# Designing an antibody against an actinomycete phosphopantetheine-binding protein

Target sequence: MATPVAIDDWLTTKIAGYLSMPPDHVDRDRSLADYGLGSVHAMTLCGEIEDAFGVEVESTLAWDYPTVNALSEYLGALAASEV

Starting antibody Fv (heavy chain HC and light chain LC, each numbered sequentially): VH: EVQLQESGPSLVKPSQTLSLTCSVTGDSSSIDFLSWIRKFPGNKLEYMGYIADFDRTTYHPSLKSRISITRDTSKNQHYLQLSSVTTEDTATYYCANWFKDYWGEGTLVTVSA VL: DIVLTQSPATLSVTPGDSVSLSCRASQSVKYYLHWYQQKSHESPRLLIKYIKKLDSGIPSRFSGSGSGTDFTLSINSVETEDFGMYFCQQSSNSTLTFGGGTKLEIK

The two are predicted to dock like this:
């Protein structure tokens, strides 16, 4: 189970790693597709999210919530849900 | 499983640099993010900062001028340095793994003349 | 910094009592409020994450509630192993902060 952390910082760090770029160069409101995030990295991100936050997510996650901020808001709400 | 163990001197003089090591053993796949937390006399906890992938760090603003968190992945070790310490830095220092909710046992550091 | 204020500072109870611990934030932390337990001579342990989601292996007598700035940890029928310190912690921004703690002790 993941230690609770700032989700947007966590996502920024992971996405920066996938794209081989500094985290402070990641615009949290810019489309991940515009950065060239491919389907392999999107699927890897889904797996890391499920492991880190103890949630289940659809494989389409990065397309459904295509920015760090949109994804962070969705994951925060999902992690808080007990459905 | 991951085990975390803090080590370093238990007594540091004012104005010196406090230096601690966190050794990570076991399943090392979970060492990507590591935090340092301290507990003051009186049971107050302070999150000091963390080091993440690509050696990226985030520090508590009150410590930013005095703190450095680094790592050596070949040794599975992480390091805390806190410069210019005062008696107010007396605390039990913990390292904690971000992803698996593992905490070290903690090490008491006393700052005294 | 987001300040988390816990009350009461100390809560003395007999095993079997039910208790509630309060955590108030100086500004909204949305869903990013978590609870830790720390027993004497042990490291902190995560109990509840994201207001109300019990961490793995945590007994169902623990529950969390609240929203925004006002949060509660509840323990239904306190057991002897529950005595110790309880801390709230927020992760709504990169400057993670803890509350001052509530000590749960045997009456």
């Amino acid at each position: 189970m993941a230690t609770p952390v700032a989700i947007d910082d966590w996502l920024t760090t992971k996405i920066a790693g996938y794209l081989s770029m500094p985290p402070d160069h990641v615009d949290r409101d810019r489309s991940l597709a515009d950065y060239g995030l491919g389907s392999v990295h999107a699927m890897t991100l889904c797996g890391e999210i499920e492991d880190a936050f103890g949630v289940e997510v659809e494989s389409t996650l990065a397309w459904d919530y295509p920015t760090v901020n949109a994804l962070s808001e969705y994951l925060g709400a999902l992690a808080a849900s007990e459905v | 499983e991951v085990q975390l163990q803090e080590s370093g001197p238990s007594l540091v003089k004012p104005s010196q640099t406090l230096s601690l090591t966190c050794s990570v053993t076991g399943d090392s796949s979970s060492i990507d993010f590591l935090s340092w937390i301290r507990k003051f006399p009186g049971n107050k906890l302070e999150y000091m900062g963390y080091i993440a992938d690509f050696d990226r760090t985030t520090y508590h603003p009150s410590l930013k001028s005095r703190i450095s968190i680094t790592r050596d992945t070949s040794k599975n070790q992480h390091y805390l340095q806190l410069s210019s310490v005062t008696t107010e830095d007396t605390a039990t220092y913990y390292c904690a793994n971000w992803f698996k909710d593992y905490w070290g046992e903690g090490t008491l550091v006393t700052v005294s003349a | 910094d987001i300040v988390l204020t816990q009350s009461p500072a100390t809560l003395s109870v007999t095993p079997g009592d039910s208790v509630s611990l309060s955590c108030r934030a100086s500004q909204s932390v949305k869903y990013y409020l978590h609870w830790y337990q720390q027993k004497s001579h042990e490291s902190p342990r995560l109990l509840i994450k994201y207001i109300k989601k019990l961490d793995s292996g945590i007994p169902s007598r623990f529950s969390g509630s609240g929203s925004g700035t006002d949060f509660t940890l509840s323990i239904n029928s306190v057991e002897t192993e529950d005595f110790g310190m309880y801390f709230c912690q927020q992760s709504s921004n990169s400057t993670l902060t803890f509350g001052g703690g509530t000590k749960l002790e045997i009456k």

Every structure and outcome here is a computational prediction, and none is a laboratory measurement.

## Design 1

HC p.Phe33Ile in CDR-H1 is paired with LC p.Thr95Pro in CDR-L3, and predicted affinity falls. The first trades an aromatic ring for a branched chain, and the second restricts the backbone. Neither this design nor the starting antibody docks convincingly, so contacts cannot explain the drop. The start remains the incumbent, the best design so far.

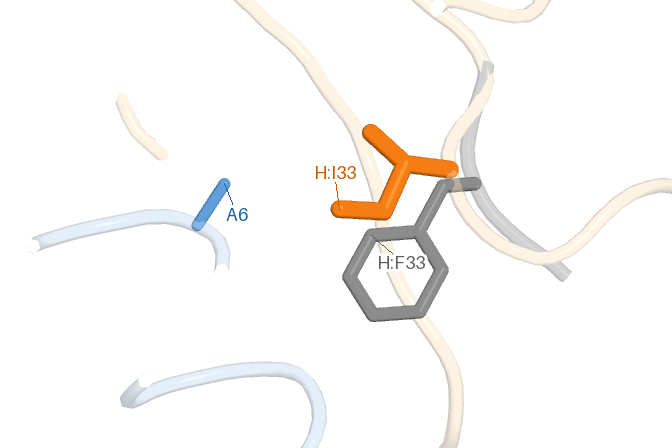
HC p.Phe33Ile near target Ala6, with the old binder laid onto the new pose; old side chains are gray, new ones orange and target residues blue. Here and below, any dashes link polar atoms that lie close in one sampled model; the text counts only contacts that most of the models share.

## Design 2

Predicted affinity falls with HC p.Trp98Phe in CDR-H3 and LC p.Asp55Glu in CDR-L2. Both are conservative, giving a smaller aromatic and a longer acid. There is still no reliable pose to interpret, and neither is kept.

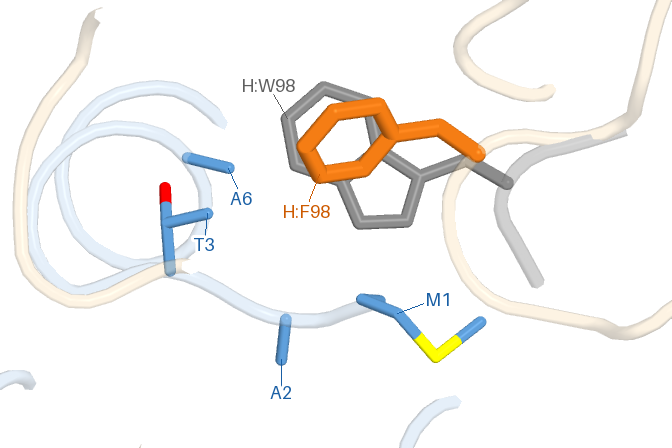
HC p.Trp98Phe with target Met1, Ala2, Thr3 and Ala6, the old binder laid onto the new pose.

## Design 3

This design combines HC p.Phe33Gln and p.Phe99Asp with LC p.Tyr31Val and p.Asn93Trp. Predicted affinity falls. Polar groups replace HC rings in CDR-H1 and CDR-H3, which could cost hydrophobic surface, but the placement is too uncertain to assign a cause. The incumbent stays.

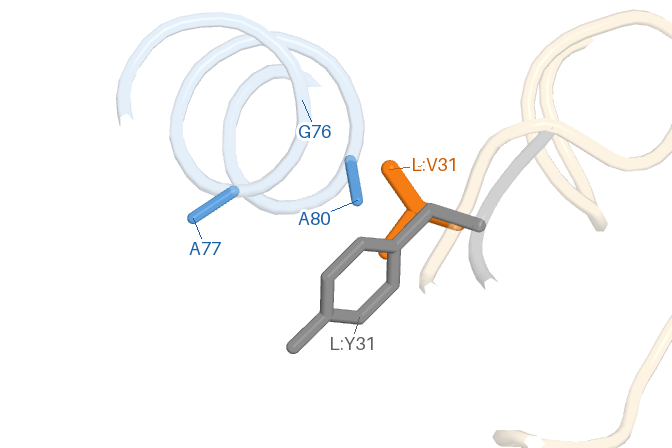
LC p.Tyr31Val with target Gly76, Ala77 and Ala80.

## Design 4

With HC p.Phe54Asn and LC p.Asp55Gly, p.Ser56Ile and p.Ser94Asp, predicted affinity falls. CDR-H2 loses an aromatic, CDR-L2 loses an acid and CDR-L3 gains one. The antibody finds no settled position on the target, and the set is discarded.

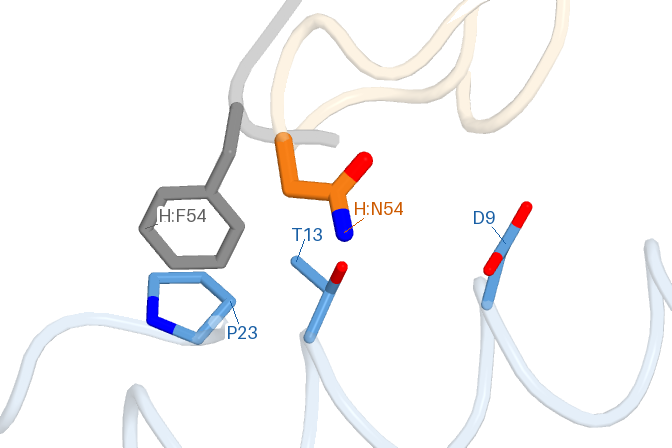
HC p.Phe54Asn with target Asp9, Thr13 and Pro23, the old binder laid onto the new pose.

## Design 5

LC p.Tyr50Met and p.Asn93Asp bring a fall in predicted affinity. A flexible chain replaces a CDR-L2 ring, and CDR-L3 gains a negative charge. Docking remains too uncertain to say which matters, and both are dropped.

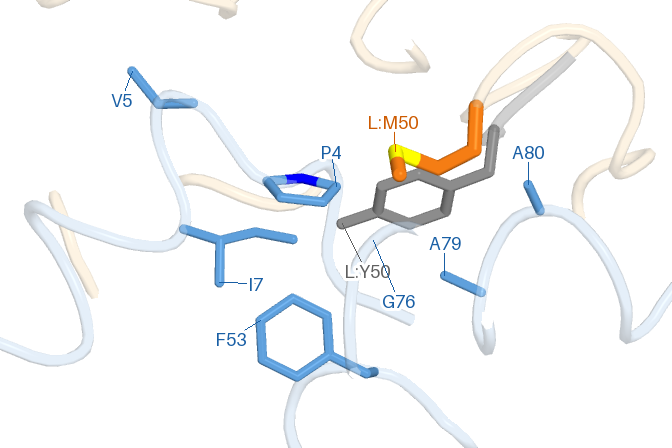
LC p.Tyr50Met with target residues including Pro4, Phe53, Ala79 and Ala80.

## Design 6

HC p.Arg56Ile in CDR-H2 accompanies HC p.Trp98Leu in CDR-H3, and predicted affinity rises. A credible pose now appears. HC Ile56 rests against target Thr13 and Pro23, whose methyl group and ring suit an aliphatic partner, while HC Leu98 grazes target Pro4 and Val5.

Smaller side chains may let the loops approach more closely, although their contributions cannot be separated. This design becomes the incumbent.

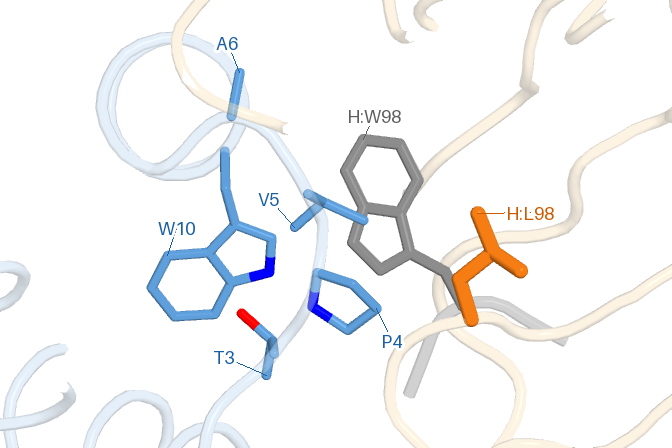
HC p.Trp98Leu with target Thr3, Pro4, Val5, Ala6 and Trp10.

## Design 7

LC p.Lys49Phe in the framework and LC p.Lys52Arg in CDR-L2 leave predicted affinity essentially unchanged. LC Lys49 lay against target Met1 and Ala2, whereas phenylalanine keeps only Ala2. LC residue 52 gives up packing on target Glu82 for a faint touch on Val83.

Elsewhere, HC Phe54 gains target Tyr18 and LC Leu96 gains target Val5. Gains and losses may cancel, and the incumbent stands.

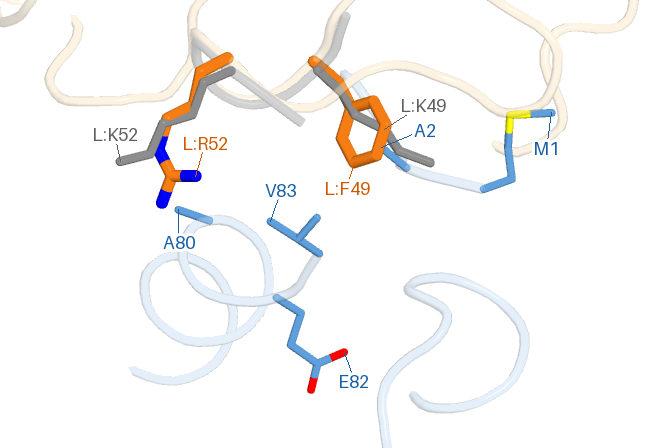
LC p.Lys49Phe and p.Lys52Arg with target Met1, Ala2, Ala80, Glu82 and Val83.

## Design 8

On introducing HC p.Lys100Ile and LC p.Asn93Ser, predicted affinity rises sharply. The new residues themselves touch little. HC Lys100 had no stable contact, and isoleucine only brushes target Met1. LC residue 93 moves its light contact from target Ala6 to Thr3.

The whole pose shifts, however. HC Phe33 and Tyr50 now pack on target Ala6, and HC Tyr50 also reaches Asp9. HC Ile56 leaves target Thr13, while HC Asp53 loses both a salt bridge to target Lys14 and an unfavorable approach to Glu48. The benefit probably comes from this reseating. Both substitutions are carried forward.

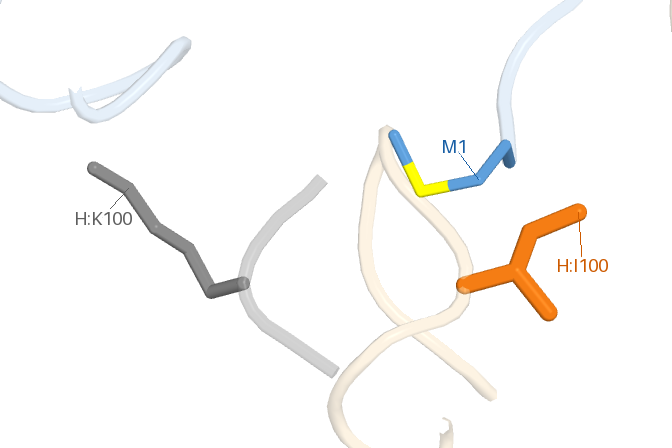
HC p.Lys100Ile with target Met1, the old binder laid onto the new pose.

## Design 9

Predicted affinity holds about level with HC p.Phe54Tyr alone. Phenylalanine covers target Thr13, Ala16 and Gly17 on a helix, along with Pro23. Tyrosine keeps most of this packing and exchanges the Gly17 contact for a hydrogen bond to that residue's backbone.

A new hydrogen bond need not help, since its partners must give up bonds to water. The incumbent keeps phenylalanine.

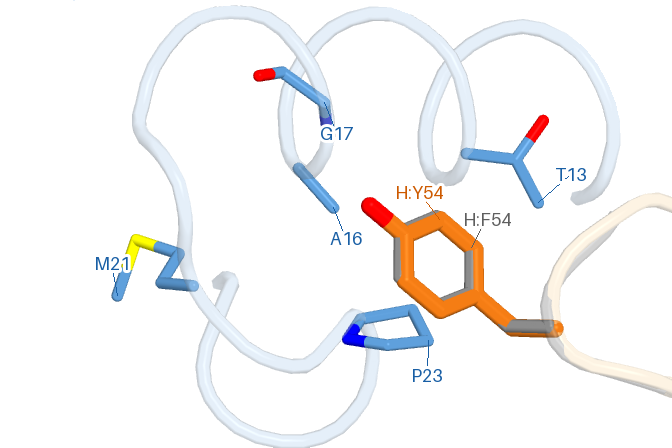
HC p.Phe54Tyr with target Thr13, Ala16, Gly17, Met21 and Pro23.

## Design 10

HC p.Ile56Arg restores the starting residue, and predicted affinity falls. Isoleucine packed on target Pro23. Arginine instead forms a salt bridge with target Asp9 and a hydrogen bond with Thr13, but it also approaches the positively charged Arg28.

HC Phe54 loses target Thr13 and Ala16, HC Phe33 moves from target Ala6 to Asp9 and Thr13, and HC Phe99 gains target Trp10. In this setting, repulsion and disturbed packing may outweigh the salt bridge. The reversion is not kept.

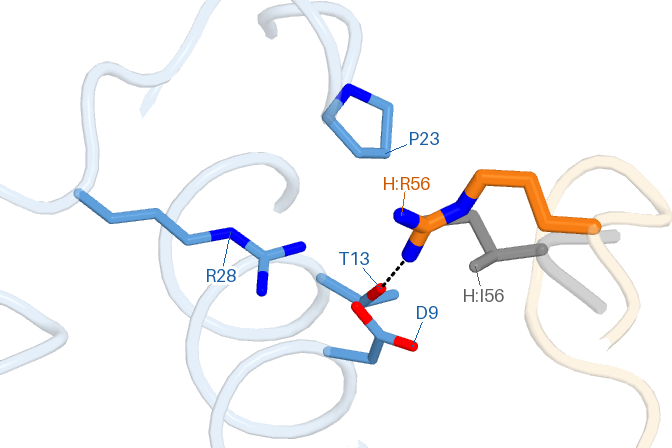
HC p.Ile56Arg with target Asp9, Thr13, Pro23 and Arg28.

## Design 11

Together, HC p.Leu98Trp and LC p.His34Phe make predicted affinity fall steeply. In the incumbent, HC Leu98 nestles against target Ala2, Ala6 and Trp10, and LC His34 in CDR-L1 meets target Met1. The new design has no dependable pose.

Tryptophan may be too bulky here, consistent with a pose first appearing when it was replaced, but losing the polar histidine could also matter. Neither change stays.

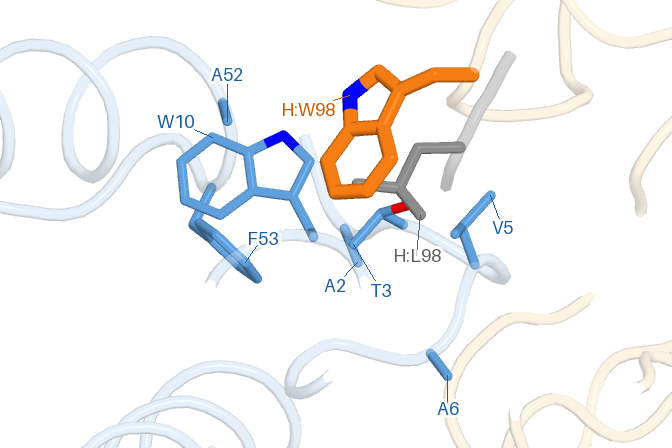
HC p.Leu98Trp with target residues including Ala2, Ala6 and Trp10.

## Design 12

HC p.Asp32Glu, p.Thr58Asn and p.Phe99Pro join LC p.Leu96Arg, and predicted affinity falls a long way. Docking becomes unreliable. Previously, HC Asp32 formed a salt bridge with target Lys14 while lying near Glu48, HC Thr58 skimmed target Asp9, and LC Leu96 packed on target Thr3.

HC Phe99 contacted target Met1, Ala2, Ala52 and Phe53 and made a backbone-to-backbone hydrogen bond with Met1. Proline has neither an aromatic ring nor a backbone NH, making it a plausible but unproven cause. The incumbent is retained.

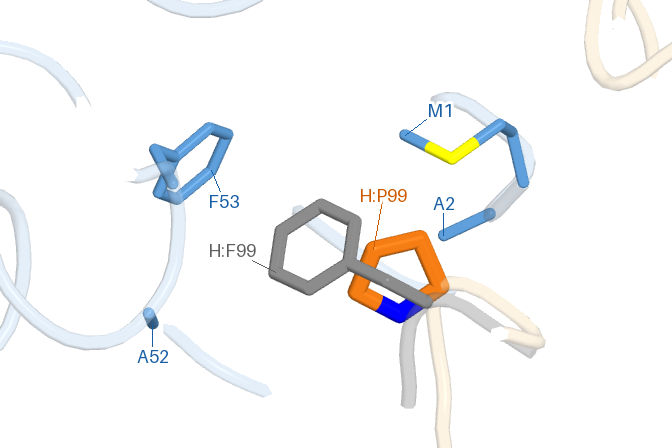
HC p.Phe99Pro with target Met1, Ala2, Ala52 and Phe53, the variant laid onto the earlier design's pose.

## Design 13

With LC p.Tyr31Ser in CDR-L1 as the only change, predicted affinity rises. Tyrosine pressed on target Ala80, which serine scarcely reaches, and HC Phe99 gains packing on target Ile7.

Removing the ring may let CDR-H3 settle better, so a lost contact is not always a cost. This is the new incumbent.

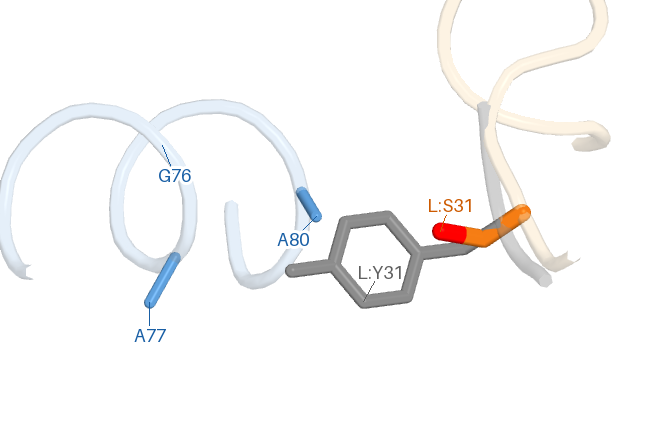
LC p.Tyr31Ser with target Gly76, Ala77 and Ala80.

## Design 14

Predicted affinity falls after LC p.Tyr50Leu. This CDR-L2 tyrosine spans target Met1, Ala79 and Ala80, linking the two ends of the target chain. Leucine keeps the alanines but misses Met1, and LC Tyr32 switches from target Pro4 to Ala80.

The longer, flat side chain seems better able to cover this gap, and tyrosine stays.

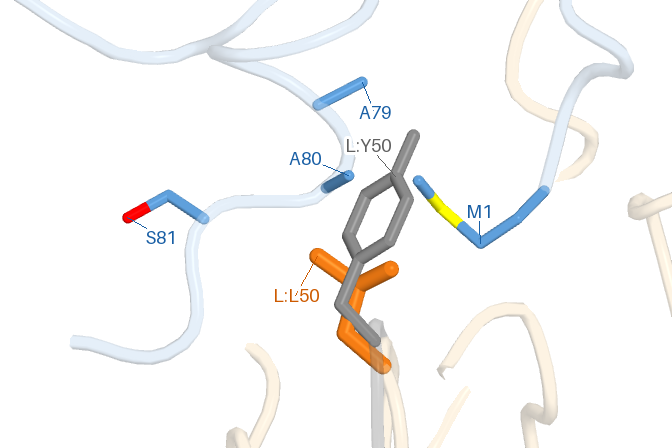
LC p.Tyr50Leu with target Met1, Ala79, Ala80 and Ser81.

## Design 15

HC p.Phe33Ile, p.Ile56Arg and p.Leu98Met are combined with LC p.Ser92Leu, and predicted affinity rises. HC residues 33 and 98 both keep target Trp10 but release Ala6, and residue 98 also releases Ala2. HC Asp32 gains packing and a hydrogen bond with Trp10. LC Leu92 lightly touches target Pro4, where serine had no steady partner. LC Ser94 gains target Val5, while LC Gln89 loses its packing on Met1.

HC Ile56 had only glancing contact with target Asp9 and Thr13. Arginine now forms salt bridges with target Asp9 and Asp24 and packs on Pro23, without the approach to Arg28 seen in design 10. Its value therefore appears to depend on its surroundings. No single substitution can take the credit, and all four enter the incumbent.

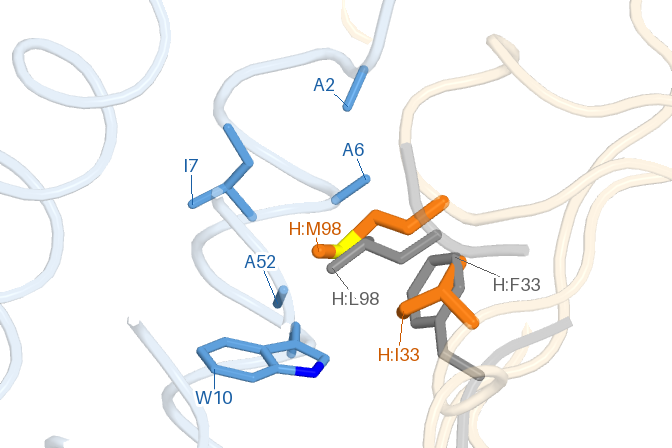
HC p.Leu98Met and p.Phe33Ile with target Ala2, Ala6, Ile7, Trp10 and Ala52.

## Design 16

Under HC p.Phe54Met and p.Phe99Tyr, predicted affinity falls heavily, and no trustworthy pose remains. HC Phe54 had covered target Thr13, Ala16, Gly17 and Pro23. HC Phe99 had packed on target Met1, Ala2 and Phe53, with its backbone bonded to Met1.

Methionine lacks a flat face, and tyrosine brings a hydroxyl into largely nonpolar surroundings. Either could be responsible, and both are rejected.

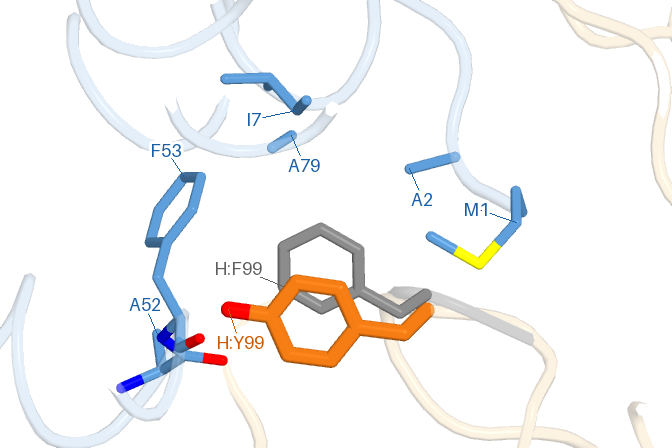
HC p.Phe99Tyr with target residues including Met1, Ala2 and Phe53, the variant laid onto the earlier design's pose.

## Design 17

HC p.Asp53Trp with p.Phe54Tyr produces a large fall in predicted affinity. HC Asp53 packed on target Thr13, and tryptophan extends to Pro23 as well. HC residue 54 leaves its usual patch for target Pro22 and Asp24. HC Arg56 loses its Pro23 contact, and HC Asp32 loses its hold on target Trp10.

New packing by HC Ile33 on target Asp9, and by HC Met98 on Ala6 and Ile7, does not compensate. Tyrosine alone was tolerated in design 9, albeit in an earlier background, so crowding by tryptophan is the likelier cause. The incumbent is unchanged.

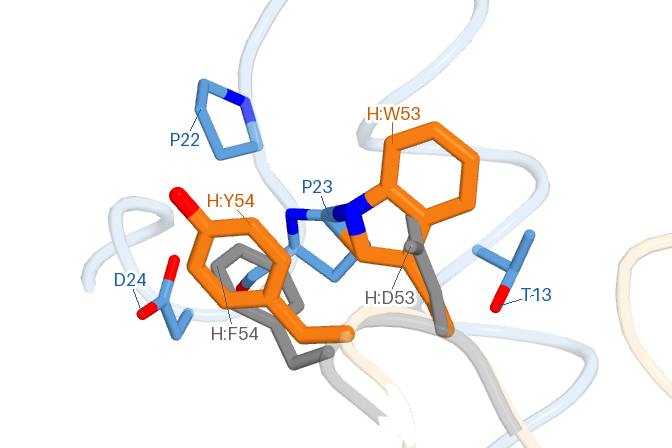
HC p.Phe54Tyr and p.Asp53Trp with target Thr13, Pro22, Pro23 and Asp24, the old binder laid onto the new pose.

## Design 18

Predicted affinity falls sharply with HC p.Phe54His alone. Histidine retains target Thr13 but loses Ala16, Gly17 and Pro23. Further away, HC Phe99 loses target Ala2 and HC Met98 gains Ile7.

A smaller, more polar ring apparently cannot cover this patch as phenylalanine or tyrosine does. The substitution is dropped.

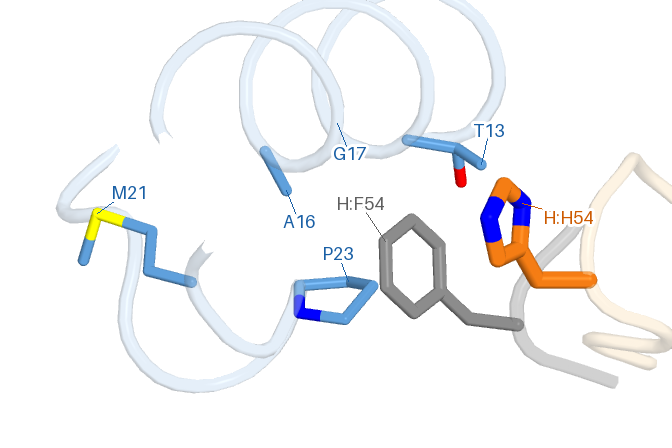
HC p.Phe54His with target Thr13, Ala16, Gly17, Met21 and Pro23.

## What this target wants

Design 15 is the best overall, with a confidently modelled interface and predicted affinity far above the start. It carries HC p.Phe33Ile, p.Trp98Met and p.Lys100Ile and LC p.Tyr31Ser, p.Ser92Leu and p.Asn93Ser, with HC residue 56 back at arginine.

Final sequence: VH: EVQLQESGPSLVKPSQTLSLTCSVTGDSSSIDILSWIRKFPGNKLEYMGYIADFDRTTYHPSLKSRISITRDTSKNQHYLQLSSVTTEDTATYYCANMFIDYWGEGTLVTVSA VL: DIVLTQSPATLSVTPGDSVSLSCRASQSVKSYLHWYQQKSHESPRLLIKYIKKLDSGIPSRFSGSGSGTDFTLSINSVETEDFGMYFCQQSLSSTLTFGGGTKLEIK

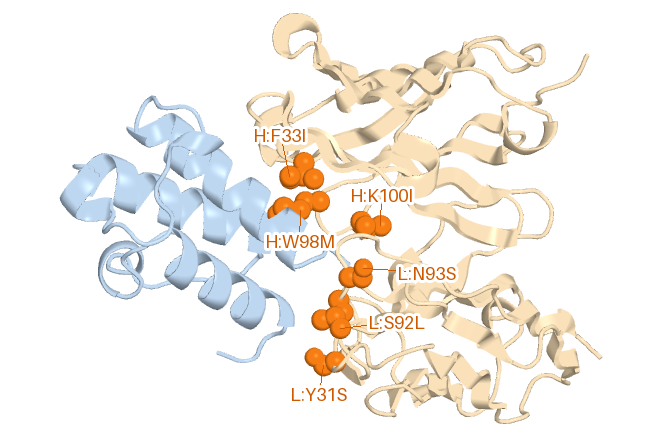
The final complex, with the target pale blue, the binder pale orange and side chains that differ from the start as orange spheres.

Along the target's first helix, the predictions favor a six-membered aromatic ring at HC 54, covering target Thr13, Ala16, Gly17 and nearby Pro23. Around target Trp10, the best design uses nonaromatic hydrophobic residues at HC 33 and 98. HC Asp32 bonds to target Trp10 and Lys14, and HC Tyr50 meets target Ala6 and Asp9. HC Arg56 appears useful when it reaches target Asp9 and Asp24 while clearing Arg28.

At the target's N-terminus, they favor keeping HC Phe99 against Met1, Ala2 and Phe53, and LC Tyr50 spanning Met1, Ala79 and Ala80. LC Tyr36, Gln89 and Ser91 supply hydrogen bonds to the backbone of target Met1 and Ala2. A small serine suits LC 31, and HC Ile100 with LC Ser93 is favored as a pair.

The predictions argue against histidine at HC 54 and leucine at LC 50. Less certainly, because other substitutions came with them, they also disfavor tryptophan at HC 53 or 98 and replacing HC Phe99.